# Variants of an antibody Fv against Bacillus RNA polymerase

The surface this antibody covers is a patchwork of helices, strands and connecting loops, rich in lysine and arginine, with aromatic residues scattered among them. It belongs to an RNA polymerase from Bacillus, and the sequence used here may be a single domain of that enzyme.

Target sequence: MNFIEESFKEYPIEELKLQACTNRLLKQNNIHSLYDLLQKTEDDFMKMSYLYQGKEYNGHRRFFRKKELHLLLTKIEVFKRIMQS

Starting Fv: VH: EVQLVESGGGLVQPGGSLRLSCAASGFTFSDYFMNWVRQAPGKGLEWVGQIDTWQSGSTTHYAESVKGRFTISRDDSKNSLYLQMNSLKTEDTAVYYCARASDTVEDDNEYWGQGTTVTVSS VL: DIVMTQTPLSLSVTPGQPASISCKSSQSLGEGGDISYVNWVLQKPGQSPQRLIYEMVNLASGVPDRFSGSGSGTDFTLKISRVEAEDVGVYYCMQDWWDATFGQGTKLEIK

The two are predicted to dock like this:
């Protein structure tokens, strides 16, 4: 039922206790709340990137490392299980 | 300046236990993933494990060769990383380094301590 | 575990000459992009390791630009355009796409 999902708009993504760089990548992709996060699929996350800010600009965006994506998906799955119980 | 100082190495018999410490300074320790890496005498580098930040739940990851025997922990209030080594084997003989993992994919430097020597021998 | 395989395992180079070290991974180190999560680490004699290259192509802070990294698919290369005496040591490729694993190391010596 989506009533619980609507209330997640009040919960920032920091509630999942992710790395600062993961929170930054998610926010650059307009994901600010648990509600925004739960609308995304694994394939959506695999395509997410942020603009590299380094010593020289190379025009490439950086993607999630596999370990970072795995942690994110694991935390989402745990959260979903809690909400279904 | 960033410093990582390992301690607690020594001589121990097979089947024994040892606890290594890594004192961190010069950076916000709680913001970083931390690694243990080891190097057996005359051999290459072998990753031992990683502990994530408090924000990431302090989740630990281990190389298969040490799973079930080694435990990584951290105390952010003391800027300290720990490696508890149980059921030690002769192949665990190595110099053990703590290393600061990058928090970002940008300009962050990786830093390594000087290492502490563990010798497992009867 | 992701296996990193280096070649050669030993190199002897005349000062001023180029050097090249290859590394192959057992699987892709990056989804869908041109950048792979491969690093190059140098351990000079009697010293702790230091990172040279991260994310396949990016020089770590303070590393001279005679070092460069490149790669395609699962094949990666570290190049030194002009070897200097201070470059002696053991070079490791390492992936941090998943739980970190190192190559066997390549010992570089000066002739």
């Amino acid at each position: 039922m989506n009533f619980i999902e609507e209330s997640f708009k009040e919960y920032p993504i920091e509630e999942l206790k992710l790395q600062a760089c993961t929170n930054r990548l998610l926010k650059q992709n307009n994901i600010h709340s648990l509600y925004d996060l739960l609308q995304k699929t694994e394939d959506d996350f695999m395509k997410m990137s942020y603009l590299y800010q380094g010593k020289e600009y190379n025009g490439h965006r950086r993607f999630f490392r596999k370990k970072e994506l795995h942690l994110l998906l694991t935390k989402i799955e745990v959260f979903k299980r809690i909400m279904q119980s | 300046e960033v410093q990582l100082v390992e301690s607690g190495g020594g001589l121990v018999q097979p089947g024994g236990s040892l606890r290594l410490s890594c004192a961190a300074s010069g950076f916000t320790f709680s913001d970083y993933f931390m690694n243990w890496v080891r190097q057996a005498p005359g051999k290459g580098l072998e990753w031992v494990g990683q502990i994530d930040t408090w924000q990431s739940g302090s989740t630990t990851h281990y190389a298969e060769s040490v799973k079930g025997r080694f435990t990584i922990s951290r105390d952010d209030s003391k800027n300290s990383l720990y490696l508890q080594m149980n059921s030690l084997k002769t192949e665990d003989t190595a110099v053990y380094y703590c290393a600061r993992a990058s928090d970002t994919v940008e300009d962050d430097n990786e830093y390594w301590g000087q290492g502490t020597t563990v010798t497992v021998s009867s | 575990d992701i296996v990193m395989t280096q070649t050669p395992l030993s190199l002897s180079v005349t000062p001023g000459q180029p050097a090249s070290i290859s590394c192959k991974s057992s699987q892709s180190l990056g989804e869908g992009g041109d950048i792979s999560y491969v690093n190059w680490v140098l351990q000079k004699p009697g010293q702790s390791p230091q990172r040279l290259i991260y994310e396949m192509v990016n020089l770590a802070s303070g590393v001279p630009d005679r070092f460069s990294g490149s790669g395609s698919g699962t094949d990666f290369t570290l190049k030194i355009s002009r070897v200097e005496a201070e470059d002696v040591g053991v070079y490791y490729c390492m992936q941090d796409w998943w739980d970190a694993t190192f190559g066997q190391g390549t010992k570089l010596e000066i002739k």

Residues are numbered sequentially along each chain, and the binder's are marked VH or VL. Every structure and binding outcome here is computed, not measured.

At the start, the VH loops reach the target around Lys17 and Gln19, while the VL loops cover the stretch from Arg62 to His70. Each variant is compared with the incumbent, the best design so far.

## VH Ser56Phe

With VH Ser56Phe, computed binding is about the same. The CDR-H2 serine hydrogen-bonds to target Lys17, Gln19 and Lys75, whereas phenylalanine lies against the helical residues Leu71, Thr74 and Lys75. Hydrogen bonds also appear from VH Gln50 to target Lys67 and from the VL Asp96 backbone to target Arg65. The gains and losses seem to cancel.

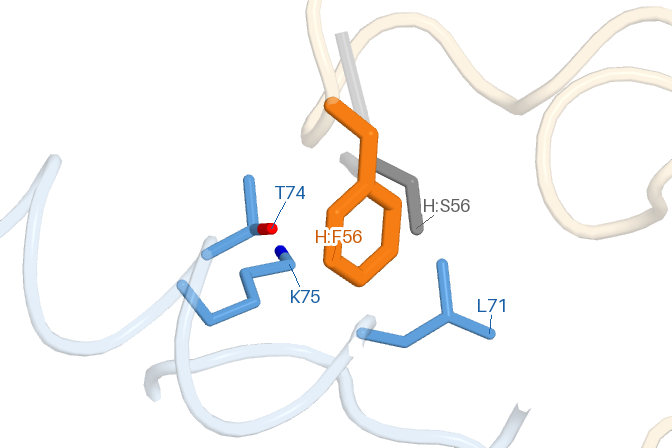
VH Ser56Phe beside target Leu71, Thr74 and Lys75, with the old side chain gray, the new one orange and target residues blue. The close-ups each come from a single predicted structure, whose polar contacts are dashed; the text counts only contacts that most of the models share.

## VL Gln27Leu

VL Gln27Leu sends computed binding down. The CDR-L1 glutamine only grazes target Lys66, yet with leucine the antibody cannot be placed reliably. So faint a contact does not explain the loss.

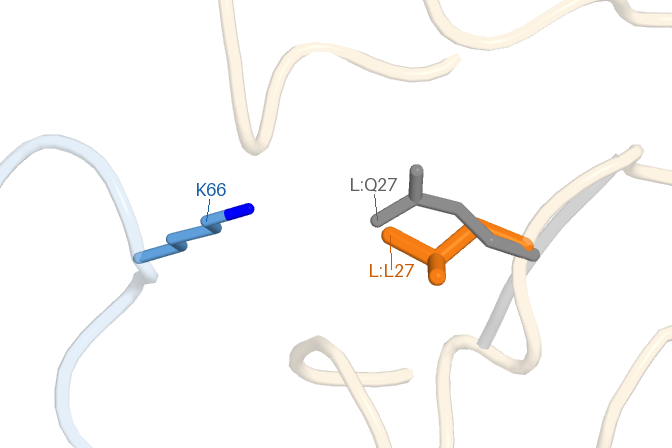
VL Gln27Leu near target Lys66.

## VL Asp34Leu

For VL Asp34Leu, computed binding goes down. This CDR-L1 aspartate just brushes target His60, and the variant has no dependable binding arrangement. An acidic side chain may suit this basic neighborhood better than a hydrophobic one.

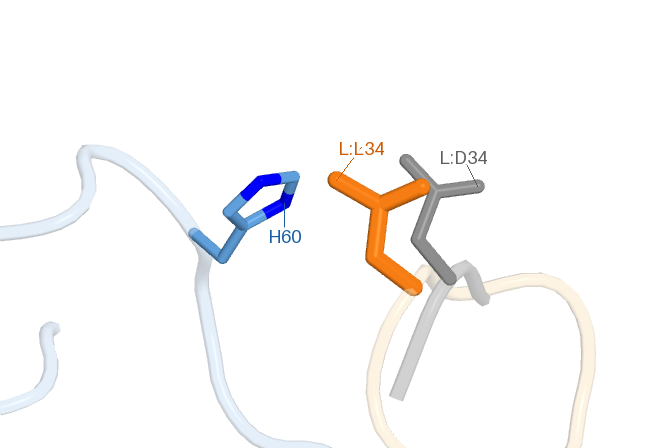
VL Asp34Leu near target His60.

## VL Asp96Tyr

VL Asp96Tyr lowers computed binding. The CDR-L3 aspartate forms a salt bridge with target Arg65, and with tyrosine the complex becomes uncertain. A likely cause is that a bulky, neutral ring cannot replace the charge pairing.

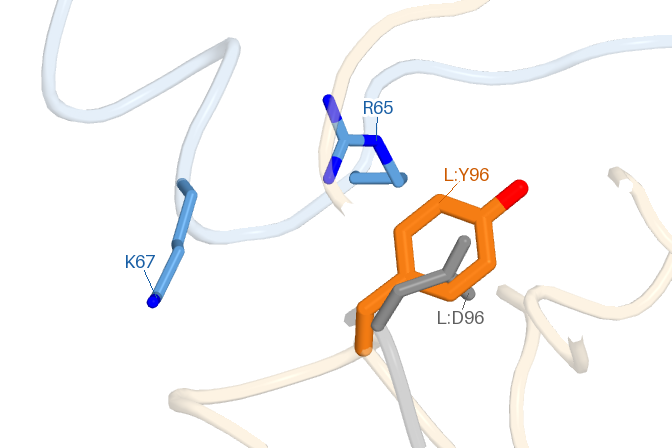
VL Asp96Tyr with target Arg65 and Lys67.

## VH Val105Tyr

VH Val105Tyr leaves computed binding roughly level. The CDR-H3 valine rests against target Tyr50 and Arg62, while the larger tyrosine meets Arg24 instead. This looks like an even trade, and the starting design remains the incumbent.

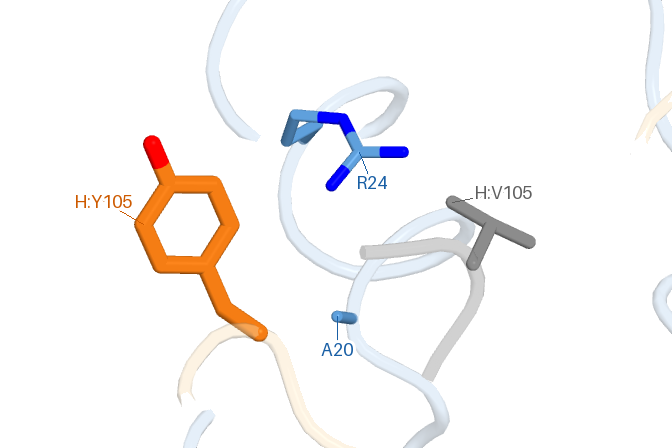
VH Val105Tyr with target Ala20 and Arg24.

## VL Trp97Ala

With VL Trp97Ala, computed binding drops. This CDR-L3 tryptophan presses against target Arg65 and Lys66, and its backbone hydrogen-bonds to the backbones of Lys66 and Lys67. Alanine could in principle keep those bonds, but the variant yields no trustworthy pose. The large ring probably supplies packing that holds the loop in place.

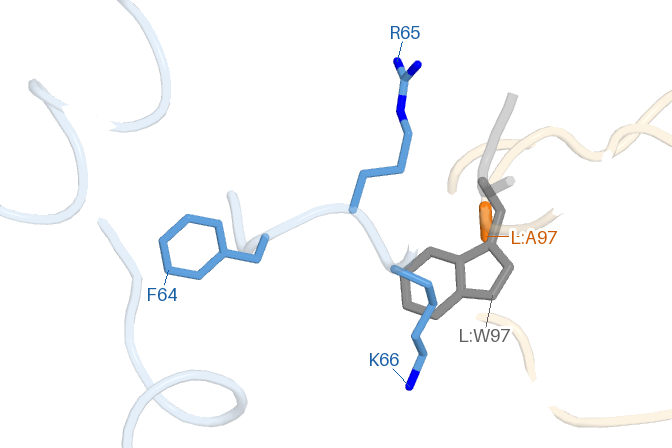
VL Trp97Ala with target Phe64, Arg65 and Lys66.

## VL Ser61Gly

VL Ser61Gly takes computed binding down. The CDR-L2 serine has no consistent contact with the target, and the variant's placement is unclear. Glycine may loosen the backbone, but the contacts offer no explanation.

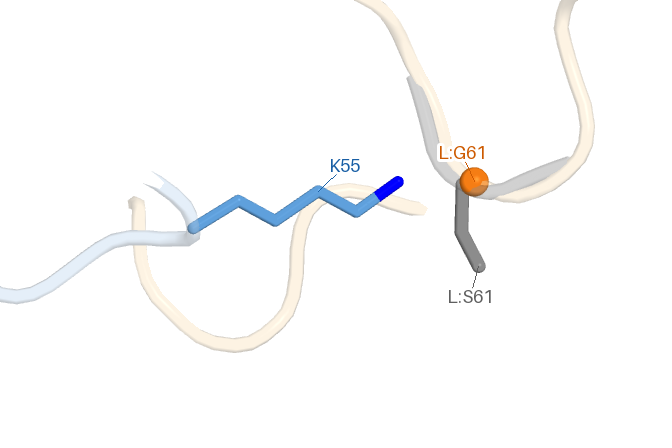
VL Ser61Gly with target Lys55.

## VL Ala60Trp

Next door, VL Ala60Trp also reduces computed binding. The alanine makes no lasting target contact, and the tryptophan variant has no well-defined position on the target. The contacts leave this unexplained, though a large ring could disturb the antibody's own packing.

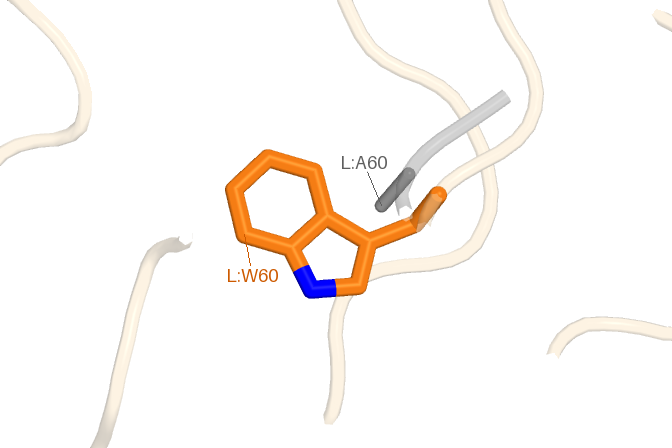
VL Ala60Trp, with no target residue close enough to draw.

## VL Trp98Asn

After VL Trp98Asn, computed binding falls. The CDR-L3 tryptophan covers target Lys66, Lys67 and His70 along a helix, and with asparagine no convincing complex emerges. Lysines offer long hydrocarbon stems beneath their charges, which a broad ring probably covers better than a small amide.

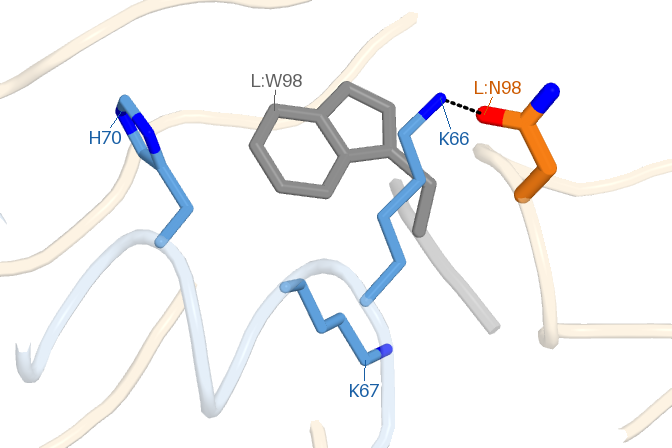
VL Trp98Asn with target Lys66, Lys67 and His70.

## VL Tyr37Leu

VL Tyr37Leu brings computed binding down. The CDR-L1 tyrosine leans on target Arg65 and hydrogen-bonds to the backbone of Phe63, while leucine leaves the pose in doubt. A branched side chain may be a poor substitute for a flat ring against arginine.

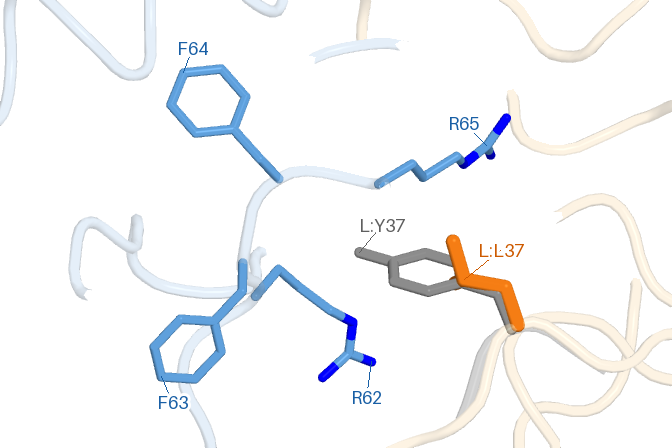
VL Tyr37Leu with target Arg62, Phe63, Phe64 and Arg65.

## VH Phe33Asn

With VH Phe33Asn, computed binding holds about steady. The CDR-H1 phenylalanine sits against target Gln19, which asparagine hardly reaches, and VH Gln55 also loses its packing against target Lys17. These contacts apparently contribute little, and the mutation is not kept.

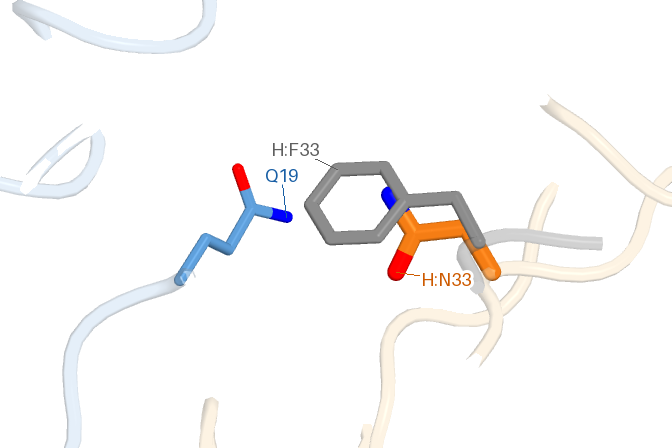
VH Phe33Asn beside target Gln19.

## VL Trp98Pro

VL Trp98Pro makes computed binding go down. The ring that covers target Lys66, Lys67 and His70 is removed, and the complex can no longer be modelled with confidence. Proline may also strain the loop, but the loss it shares with asparagine points to the missing tryptophan surface.

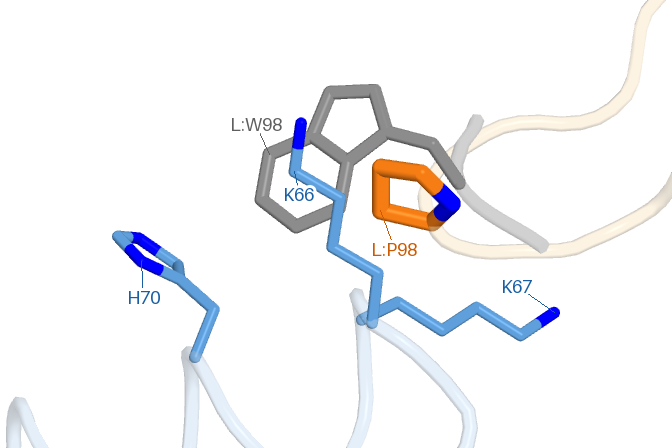
VL Trp98Pro with target Lys66, Lys67 and His70.

## VL Tyr37Phe

With VL Tyr37Phe, computed binding goes up sharply. Removing the hydroxyl ends the hydrogen bond to the target Phe63 backbone, but the ring keeps Arg65 and now also meets Arg62 and Phe64. Nearby, VL Asp34 gains hydrogen bonds to the backbone of target Arg61, and VL Ile35 settles against target Tyr52.

The hydroxyl may have been holding CDR-L1 out of a closer fit. Taken with the leucine result, this suggests that the position needs the aromatic ring and does better without the polar tip. This variant becomes the incumbent.

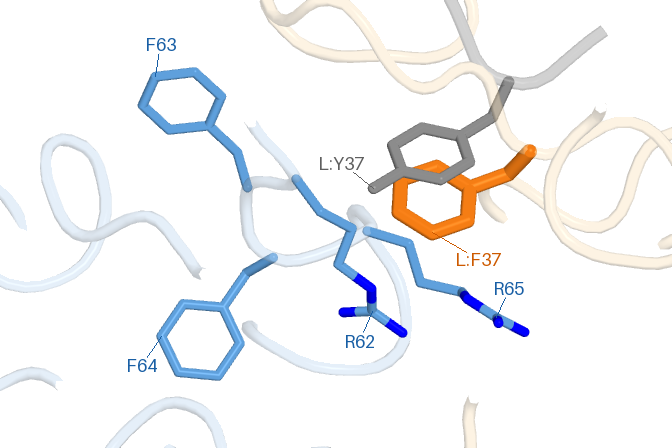
VL Tyr37Phe with target Arg62, Phe63, Phe64 and Arg65.

## VL Val57Asp

Added to the new incumbent, VL Val57Asp lowers computed binding. The CDR-L2 valine nestles against target Tyr52 and Tyr57, whereas aspartate merely skims His60. VL Phe37 also loses target Phe64, and VL Asn58 loses its hydrogen bond to target Tyr52. These tyrosines seem to prefer a nonpolar partner, even on a largely basic surface.

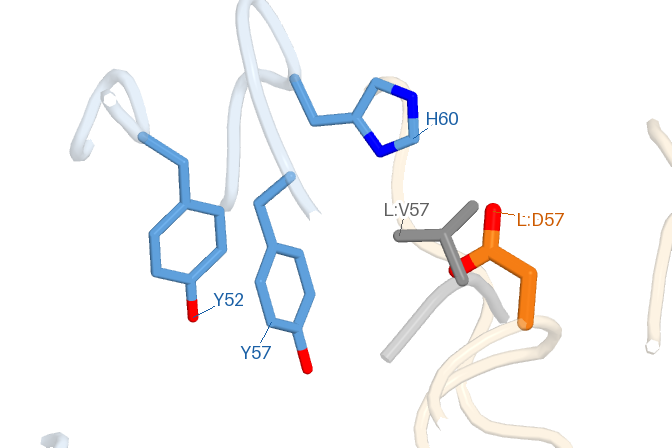
VL Val57Asp with target Tyr52, Tyr57 and His60.

## VL Asp34Glu

VL Asp34Glu raises computed binding. In the incumbent, aspartate touches target His60 and hydrogen-bonds to the Arg61 backbone. Glutamate lies against target Phe63 instead, and the backbone pairing with Arg61 passes to VL Gly33. VL Asp96 also gains a salt bridge to target Lys67.

The extra methylene may let the loop reseat while keeping the negative charge that leucine lacks. The incumbent now carries VL Asp34Glu/Tyr37Phe.

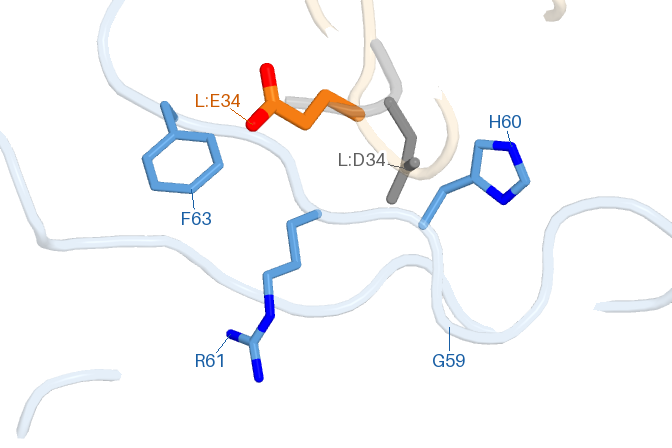
VL Asp34Glu with target Gly59, His60, Arg61 and Phe63.

## VH Gln55Leu

VH Gln55Leu makes little difference to computed binding. In the incumbent, this CDR-H2 glutamine lies along target Lys75 and hydrogen-bonds to it, while leucine contacts Lys17 instead. One lysine contact seems about as useful as the other, and the incumbent stays.

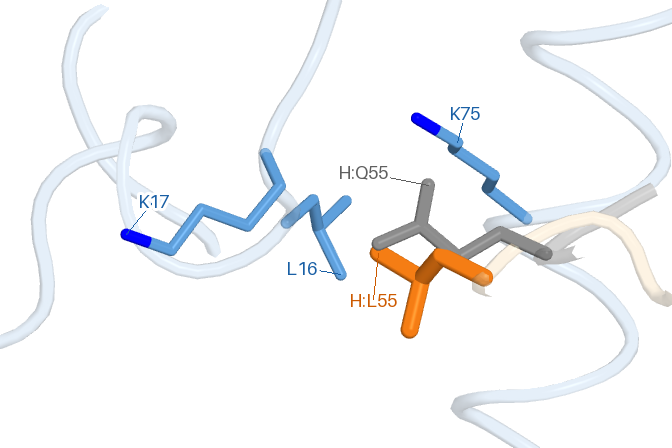
VH Gln55Leu with target Leu16, Lys17 and Lys75.

## VL Glu55Tyr

With VL Glu55Tyr, computed binding goes down. The CDR-L2 glutamate forms salt bridges with target Arg62 and Arg65 and a hydrogen bond with Tyr52. Tyrosine still touches Tyr52 and hydrogen-bonds to Arg62, but it has no charge to offer.

The pose shifts, separating VH Asp103 and Thr104 from target Gln19 and Ala20 and breaking the backbone bond between VL Gly33 and target Arg61. The salt bridges probably help orient the whole antibody.

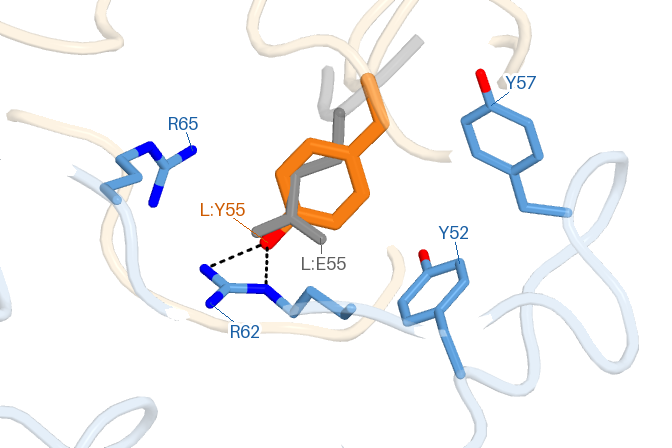
VL Glu55Tyr with target Tyr52, Tyr57, Arg62 and Arg65.

## The final design: VL Asp34Glu/Tyr37Phe

The best of the series is VL Asp34Glu/Tyr37Phe. Its computed binding is far above that of the start, though the interface is predicted with only moderate confidence.

Final Fv: VH: EVQLVESGGGLVQPGGSLRLSCAASGFTFSDYFMNWVRQAPGKGLEWVGQIDTWQSGSTTHYAESVKGRFTISRDDSKNSLYLQMNSLKTEDTAVYYCARASDTVEDDNEYWGQGTTVTVSS VL: DIVMTQTPLSLSVTPGQPASISCKSSQSLGEGGEISFVNWVLQKPGQSPQRLIYEMVNLASGVPDRFSGSGSGTDFTLKISRVEAEDVGVYYCMQDWWDATFGQGTKLEIK

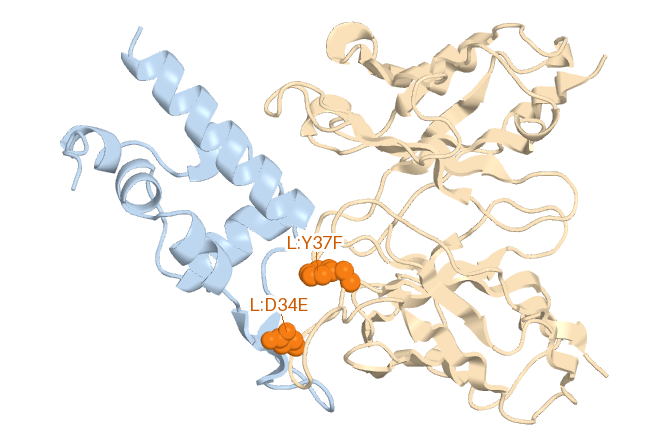
The final complex, with the target pale blue, the binder pale orange and the side chains of VL Asp34Glu/Tyr37Phe as orange spheres.

## What this target wants from a binder

The predictions favor an interface carried by the VL loops, which meet the target's basic residues with both rings and acids. The preferred rings are VL Phe37 against target Arg62 and Arg65, and VL Trp97 and Trp98 over Arg65, Lys66, Lys67 and His70. The preferred acids are VL Glu55, paired with target Arg62 and Arg65, and VL Asp96, paired with Arg65 and Lys67. Glutamate is the best residue tried at VL position 34, and nonpolar VL Val57 suits target Tyr52 and Tyr57.

VH positions 33, 55, 56 and 105 appear more forgiving, although each is tested with only one substitution. The predictions argue against removing the VL rings or salt bridges, putting a hydroxyl on the ring at VL 37, or placing an acid at VL 57. They also disfavor VL Gln27Leu, Asp34Leu, Ala60Trp and Ser61Gly, so a residue with little or no target contact is not necessarily free to change.